Tracing an antibody interface with a sponge thioredoxin

The target is thioredoxin from Amphimedon queenslandica: MFITARRDEYDIKDDADFKKRVLENKKPVVVDFHAVWCGPCRDLAPKLSKIVNSRDNKVDLAKVNIDHHQELAVNYGVAAVPTVMLMKDGKMITSFLGLISDKEIEDFVPKE

The starting binder is an antibody Fv: VH: EVQLQESGPSLVKPSQTLSLTCSVTGDSITDDVWSWIRKFPGNKLEYMGYIDYDGNASYHPSLKSRISITRDTSKNQHYLQLSSVTTEDTATYYCANMWDGYWGEGTLVTVSA VL: DIVLTQSPATLSVTPGDSVSLSCRASQSVYKYLHWYQQKSHESPRLLIKYADQLDSGIPSRFSGSGSGTDFTLSINSVETEDFGMYFCQQQAGPSSTFGGGTKLEIK

A model of the two together, with the target as the first chain:
């Protein structure tokens, strides 16, 4: 079996997984609400991944497909995609909607 | 450049299954999301469904009981099957990629006894 | 399903006229609204994506505006190659829908 250096980026499987890996996470979590049909989501995902991976496992990236997790998206008021939320201690700290610049993503993602 | 071409029978009898192939060149079908759309007489367009990067399909609810979208990655093709057709299924059928606005030329399928 | 209502159904103009085509959604589609052109015996051609983004290779005389439920496609100084059908499409959810189209024809 292959050994992976990091597990700081993952697809959310269900509500229990979201609770464990996002709400109960001791690290800040960037939550990317996305959909397969969403062009801006496709463009944003690699930018988020690159920046989160540069944080040396101090920040996680949780990816939520809204078509598979409709109730979760509704519960967090996600009305459009991409919506990206910064979560810490089980609470939403801030968010953005749409594709933003690399500099803006860098400023959004906690450095430490 | 991505090119798409629909193929299959132009005439299908009522109650049969309509089967169409979309052949894709210029891209791997695992690198995009692929849609089927049809245009009825009178210029009404209907989005039928799509197949995603992982081969998972999503269908319009009105067609869900009779539609299947599948793929063969080794042939770089995806397929539409529509069962129990009636004359109301007469349309020009298009395949398209979701992201970049590439559509095939379309193929007219007539459902007639 | 989100219903898209396009108006007018037919628009007759002389080359050089400037025109606007309307697309109204039955509920908010935010900015997930695209515009296509389709000429006789051709496949649809993407013009505008996400309400106001001009697709690559599309002439600058085309522009889009709007968000939510009310959207407009504008053609500044119509050219002879612009005659044909225009459709709007929404992708705000997994079930995409199209408008009924506006036929742009020569007066």
């Amino acid at each position: 079996m292959f050994i992976t250096a990091r597990r700081d980026e993952y697809d959310i499987k269900d509500d229990a997984d979201f609770k464990k890996r996002v709400l109960e996470n001791k690290k800040p979590v960037v939550v990317d609400f996305h959909a397969v049909w969403c062009g801006p989501c496709r463009d944003l995902a690699p930018k988020l991944s690159k920046i989160v991976n540069s944080r040396d496992n101090k920040v996680d990236l949780a990816k939520v497909n809204i078509d598979h997790h409709q109730e979760l998206a509704v519960n967090y008021g996600v009305a459009a995609v991409p919506t990206v939320m910064l979560m810490k201690d089980g609470k939403m700290i801030t968010s953005f909607l749409g594709l933003i610049s690399d500099k803006e993503i860098e400023d959004f993602v906690p450095k430490e | 450049e991505v090119q798409l071409q629909e193929s299959g029978p132009s005439l299908v009898k009522p109650s049969q299954t309509l089967s169409l192939t979309c052949s894709v060149t210029g891209d791997s079908i695992t690198d995009d999301v692929w849609s089927w759309i049809r245009k009825f007489p009178g210029n009404k367009l209907e989005y039928m469904g799509y197949i995603d990067y992982d081969g998972n399909a999503s269908y319009h609810p009105s067609l869900k009981s009779r539609i299947s979208i599948t793929r063969d990655t080794s042939k770089n093709q995806h397929y539409l099957q529509l069962s129990s057709v009636t004359t109301e299924d007469t349309a020009t059928y298009y395949c398209a990629n979701m992201w970049d606005g590439y559509w095939g030329e379309g193929t007219l399928v007539t459902v007639s006894a | 399903d989100i219903v898209l209502t396009q108006s007018p159904a037919t628009l007759s103009v002389t080359p050089g006229d400037s025109v606007s085509l309307s697309c109204r959604a039955s509920q908010s589609v935010y900015k997930y609204l695209h515009w296509y052109q389709q000429k006789s015996h051709e496949s649809p051609r993407l013009l505008i994506k996400y309400a106001d983004q001009l697709d690559s290779g599309i002439p600058s005389r085309f522009s889009g505006s709007g968000s939510g439920t009310d959207f407009t496609l504008s053609i500044n100084s119509v050219e002879t190659e612009d005659f044909g059908m225009y459709f709007c499409q929404q992708q705000a959810g997994p079930s995409s829908t199209f408008g009924g189209g506006t036929k742009l024809e020569i007066k």

The site surrounds thioredoxin's redox-active cysteine motif. It takes in the target's loop residues V36, W37 and C38, helical G39, P40 and R42, further loop residues D67, A79 to P82 and G98, and L97 on a strand. At the outset, heavy-chain V33, Y50 and D52 gather around target V36, heavy-chain M98 meets target W37, and heavy-chain W99 lies along target W37, C38, G39 and R42.

Residues are numbered sequentially along each chain, without an antibody numbering scheme. All structures and binding effects here come from computation, and none has been measured. Each variant is built on the incumbent, the best design so far, and compared with it.

The first mutation is light-chain S95->F, in CDR-L3, where the serine has no steady contact with the target. The result is a predicted gain, and the variant becomes the incumbent. The phenylalanine makes no steady contact either, but heavy-chain D100 acquires a salt bridge to target R42. The benefit may be indirect, perhaps through a change in how the binding loops sit.

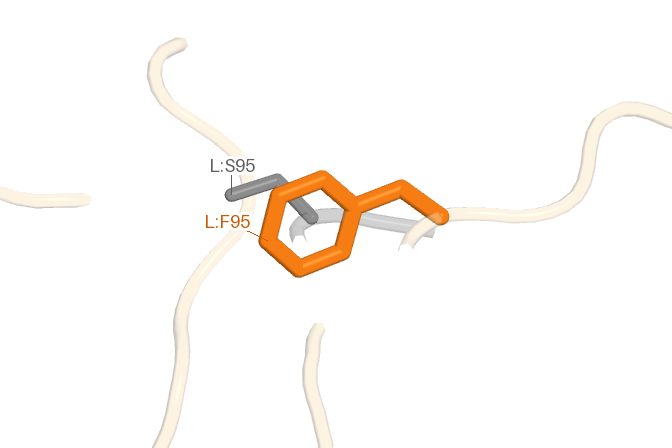
Light-chain S95->F, with no target residue near enough to draw; in the close-ups the old side chain is gray, the new one orange and target residues blue. In every panel, a dashed line is a polar contact in that particular model; the text goes by what most predictions agree on, which may be fewer bonds.

Heavy-chain M98->L replaces a CDR-H3 methionine that rests against target W37. This variant ranks far lower, and the model cannot place it on the target with confidence. Both residues are hydrophobic, but leucine is branched and less pliable, so it may crowd a space that methionine can thread through.

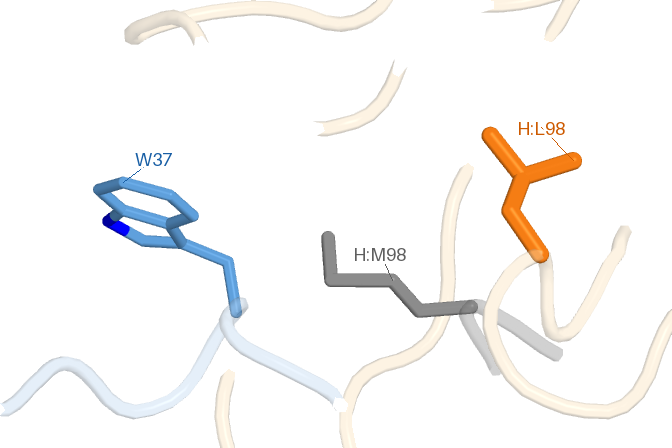
Heavy-chain M98->L beside target W37, with the variant overlaid on the earlier design's pose.

In CDR-H1, heavy-chain D32->G removes an aspartate that has no lasting hold on the target. The variant ranks higher and takes over as incumbent. Glycine adds no contact itself, but heavy-chain Y50 now lies against both target V36, a contact it regains, and W37. Extra backbone freedom or the removal of a charge may help the neighboring loops settle.

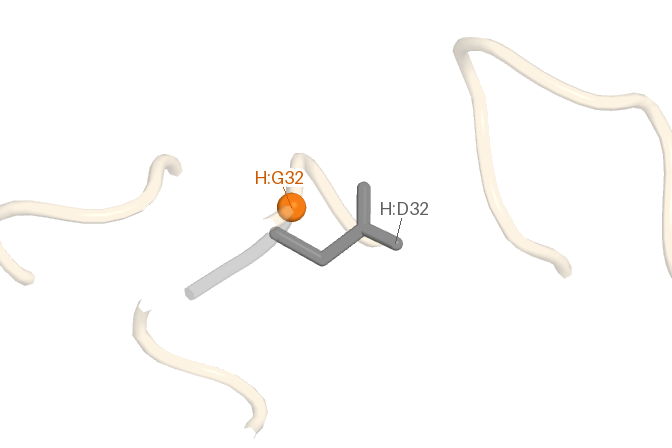
Heavy-chain D32->G, with no target residue within drawing range.

Light-chain F95->P exchanges the newly installed phenylalanine, which makes no steady target contact. A large predicted loss follows. Proline also stays clear of the target, and although heavy-chain Y50 gains a hydrogen bond to target D67, the contacts do not explain the drop. A second proline directly after light-chain P94 may constrain CDR-L3 unfavorably.

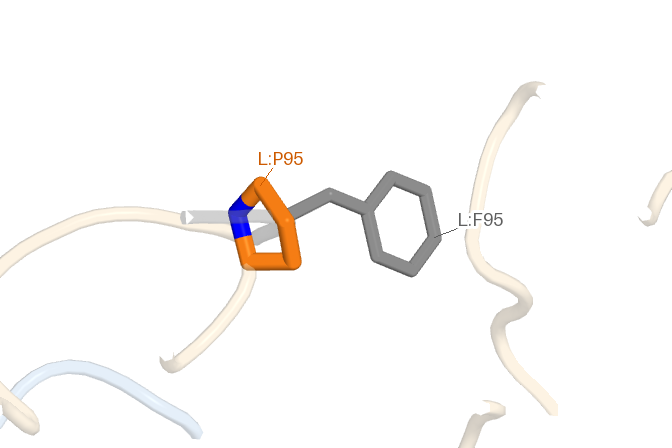
Light-chain F95->P, with no target residue close enough to show.

Light-chain Y30->D alters a CDR-L1 tyrosine that covers target A80 and L97. The variant ranks far below the incumbent. Aspartate keeps neither contact, and light-chain Y32 loses its hydrogen bond to the backbone of target V81, while heavy-chain W99 picks up a contact with target V36. A short, charged side chain is probably a poor substitute for a broad ring on this nonpolar patch.

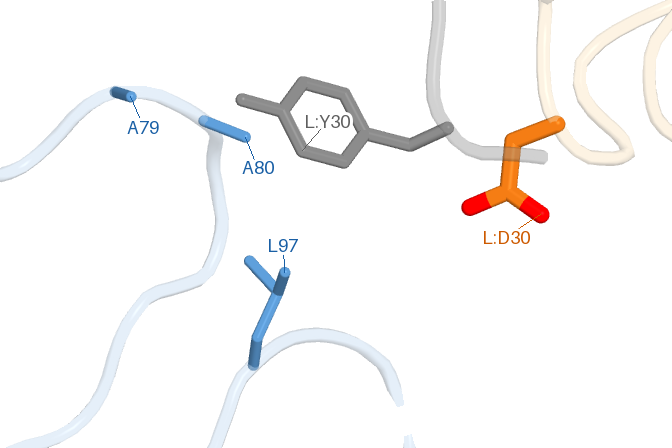
Light-chain Y30->D near target A79, A80 and L97.

Light-chain G93->F puts a ring on a CDR-L3 glycine that only grazes target W37. The predicted loss is large. Phenylalanine likewise just brushes that tryptophan, so its bulk buys no real packing. The contacts leave the penalty unexplained, though the loop may need glycine's small size or backbone flexibility.

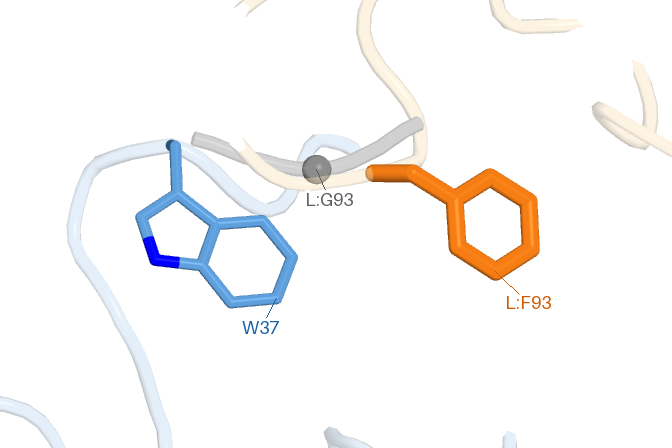
Light-chain G93->F beside target W37, with the old binder overlaid on the new pose.

Heavy-chain W99->Q changes a CDR-H3 tryptophan that, in the incumbent, hydrogen bonds to the backbone of target V36 and lies against G39 and R42. This variant ranks lower. Glutamine preserves the hydrogen bond and the R42 contact but loses G39. Because a glycine leaves the target's backbone exposed, a flat ring can approach closely, and that coverage is probably what glutamine fails to supply.

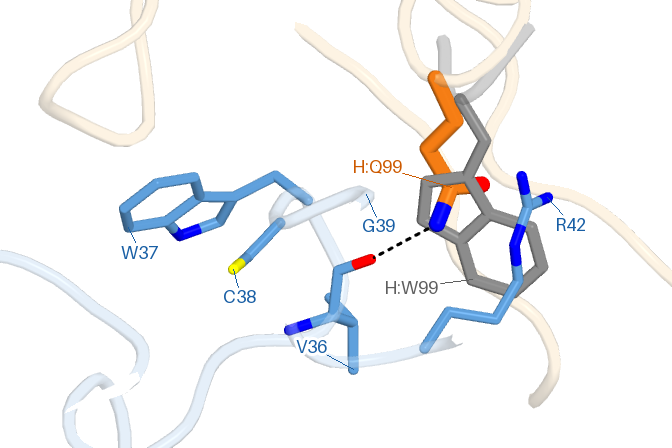
Heavy-chain W99->Q with target V36, W37, C38, G39 and R42.

In CDR-H2, heavy-chain Y50->R swaps out the tyrosine touching target V36 and W37. It brings a large predicted loss, and no reliable pose emerges. Arginine is long enough to span the space, but its flexible, charged side chain presumably cannot reproduce the ring's fit against two hydrophobic residues.

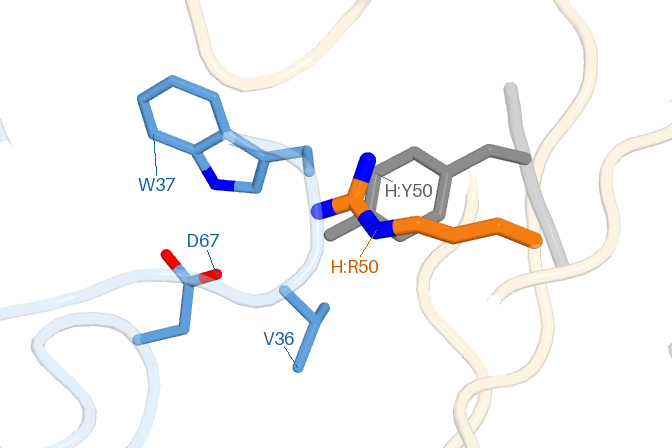
Heavy-chain Y50->R near target V36, W37 and D67.

Heavy-chain D52->N turns a CDR-H2 aspartate that leans on target V36 into its neutral amide. The outcome is a predicted loss. Asparagine still touches the valine, so the contacts offer no explanation. With the shape nearly unchanged, the carboxylate's charge or hydrogen-bonding pattern may matter, possibly within the antibody itself.

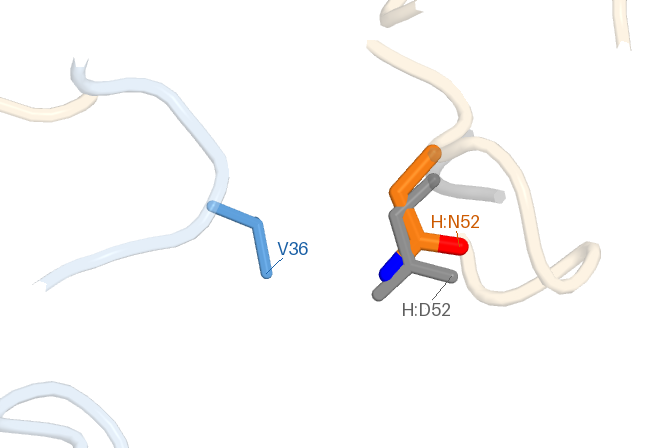
Heavy-chain D52->N beside target V36.

Heavy-chain V33->A trims a CDR-H1 valine that also meets target V36. The variant falls far down the ranking. Alanine has no steady contact, and heavy-chain Y50 loses its own contact with target V36. The two missing methyl groups probably help shape the hydrophobic cluster around that residue.

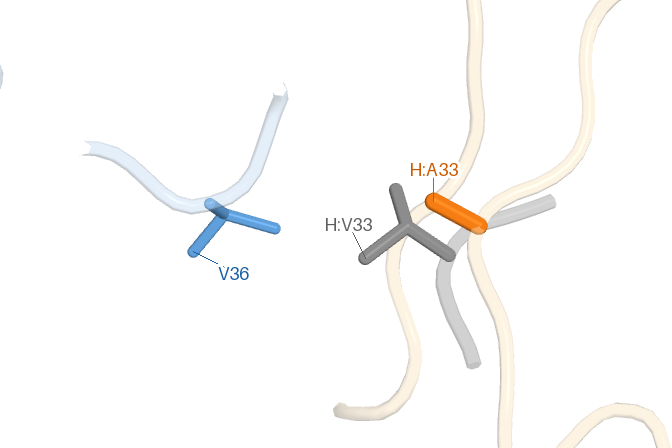
Heavy-chain V33->A next to target V36.

Heavy-chain Y50->A strips the ring from the tyrosine that contacts target V36 and W37. Again the predicted loss is large, and the complex cannot be modelled confidently. Since alanine brings no charge and fares poorly just as arginine does, the likeliest common cause is the absence of the aromatic side chain.

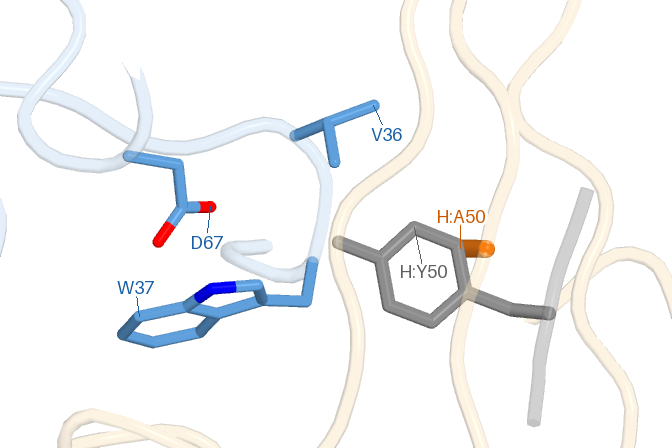
Heavy-chain Y50->A near target V36, W37 and D67.

Light-chain A92->L enlarges a CDR-L3 alanine that makes only glancing contact with target W37. With a predicted gain, this variant becomes the incumbent. Leucine reaches target A80, and light-chain Y30 extends its contacts to target A79, while heavy-chain V33 and Y50 both lose touch with target V36. Better hydrophobic packing at the two target alanines apparently outweighs what is given up across the site.

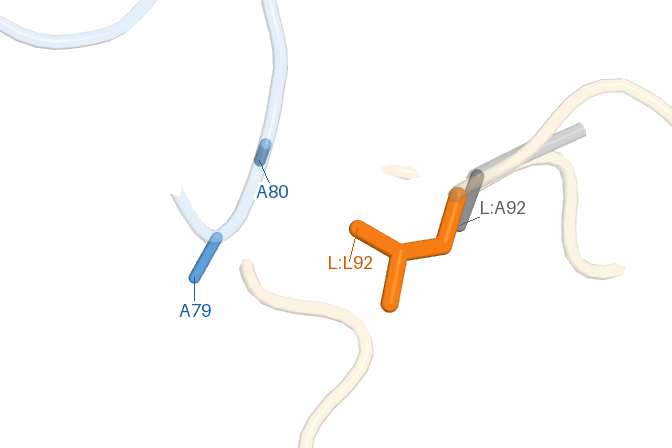
Light-chain A92->L with target A79 and A80.

Light-chain P94->Y replaces the CDR-L3 proline that sits against target W37. This variant ranks far lower, and its placement on the target is uncertain. Proline both stiffens a loop and offers a compact ring that stacks well with tryptophan, and the much larger tyrosine may upset either role.

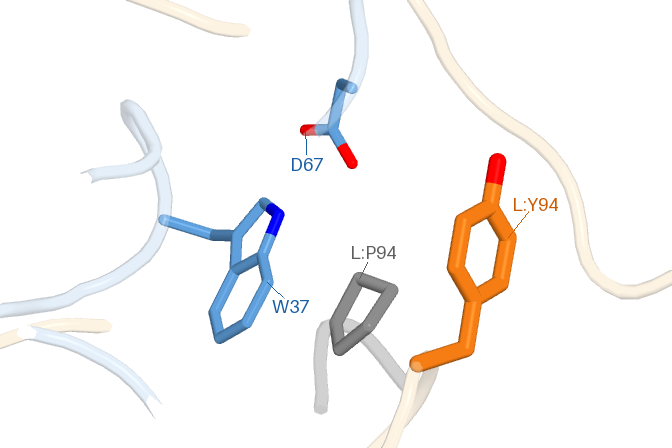
Light-chain P94->Y near target W37 and D67, with the variant overlaid on the earlier design's pose.

Light-chain L92->P changes the leucine now in contact with target A80. The model returns a large predicted loss. Proline gives up A80 and merely skims target W37, much as alanine did. It probably lacks leucine's reach, and its restricted backbone may also strain the loop.

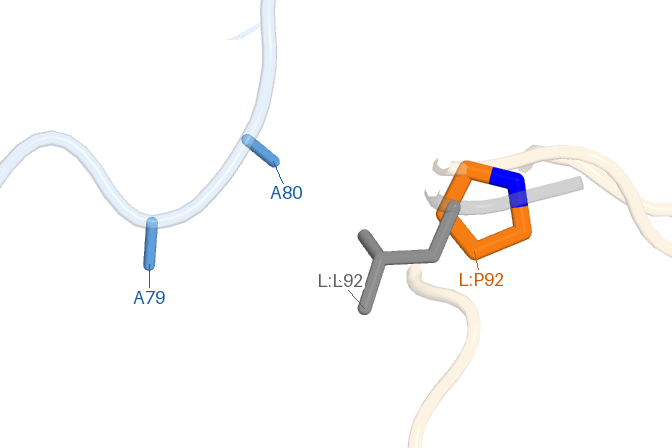
Light-chain L92->P near target A79 and A80.

Heavy-chain D52->E lengthens the aspartate beside target V36 by one carbon. The variant ranks far lower. Glutamate keeps both the contact and the negative charge, so neither accounts for the result. Together with the asparagine variant, this suggests that the position needs a carboxylate held at aspartate's particular distance from the backbone.

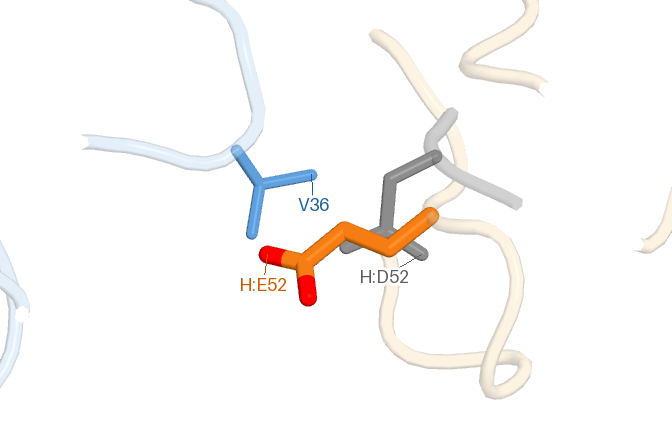
Heavy-chain D52->E beside target V36.

Light-chain L92->Y substitutes an aromatic ring for the leucine resting on target A80. The predicted loss is a large one. Tyrosine contacts target P40 instead, light-chain Y30 loses target A79, and heavy-chain V33 and Y50 return to target V36. The ring seems too big for leucine's niche, and recovering the V36 contacts does not compensate. Of the four residues tried here, only leucine settles against A80.

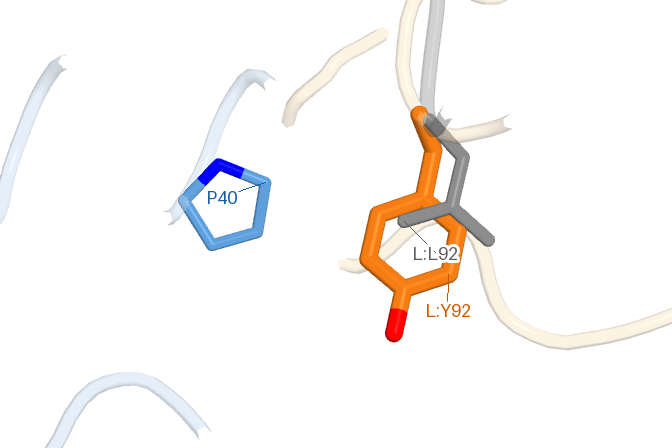
Light-chain L92->Y beside target P40, with the old binder overlaid on the new pose.

Heavy-chain M98->G removes the side chain that lies against target W37. The ranking is essentially unchanged, and the incumbent stays. Glycine hardly reaches the tryptophan, so methionine's contact appears to contribute little on balance. The earlier result with leucine therefore more likely reflects an ill-fitting shape than the loss of an essential contact.

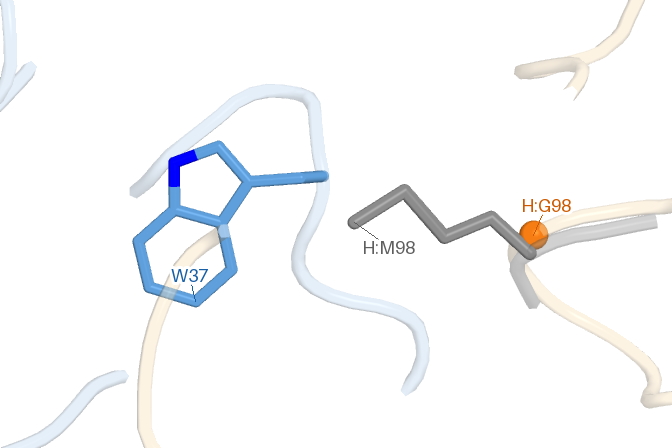
Heavy-chain M98->G beside target W37.

The best design overall carries light-chain S95->F/A92->L and heavy-chain D32->G. It ranks far higher than the starting antibody, and its interface is predicted with confidence.

Its sequence is: VH: EVQLQESGPSLVKPSQTLSLTCSVTGDSITDGVWSWIRKFPGNKLEYMGYIDYDGNASYHPSLKSRISITRDTSKNQHYLQLSSVTTEDTATYYCANMWDGYWGEGTLVTVSA VL: DIVLTQSPATLSVTPGDSVSLSCRASQSVYKYLHWYQQKSHESPRLLIKYADQLDSGIPSRFSGSGSGTDFTLSINSVETEDFGMYFCQQQLGPFSTFGGGTKLEIK

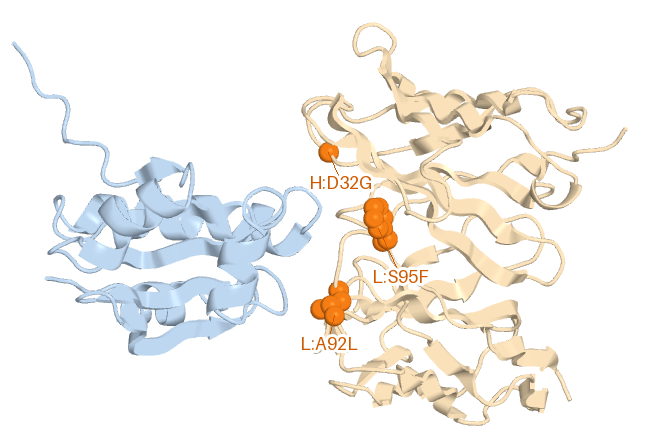
The whole final complex, with the target pale blue, the binder pale orange and the side chains that differ from the start as orange spheres.

The predictions favor a binder that surrounds target V36 and W37 with closely fitted side chains. Heavy-chain Y50 and light-chain P94 meet W37, and these positions appear to need an aromatic ring and a compact proline respectively. Heavy-chain D52 and Y53 meet V36, with aspartate preferred over its close relatives at 52. Valine is favored over alanine at heavy-chain 33, although that comparison was made before its direct contact disappeared. Tryptophan suits heavy-chain 99, where it hydrogen bonds to the target's V36 backbone and covers G39 and R42, while heavy-chain D100 supplies a salt bridge to R42.

On the target's A79, A80 and L97 patch, the predictions favor nonpolar coverage, from an aromatic residue at light-chain 30 and a medium-sized aliphatic one at light-chain 92. Light-chain Y32 adds contact with target A80 and a hydrogen bond to the V81 backbone, and light-chain Y50 meets target P40. Away from direct contact, phenylalanine at light-chain 95 and glycine at heavy-chain 32 are preferred, probably for their effects on the loops.

The changes to avoid, by these predictions, are charged replacements for light-chain Y30 or heavy-chain Y50, aromatic bulk at light-chain 92 to 94, proline at light-chain 92 or 95, and leucine at heavy-chain 98, a position that tolerates having no side chain at all.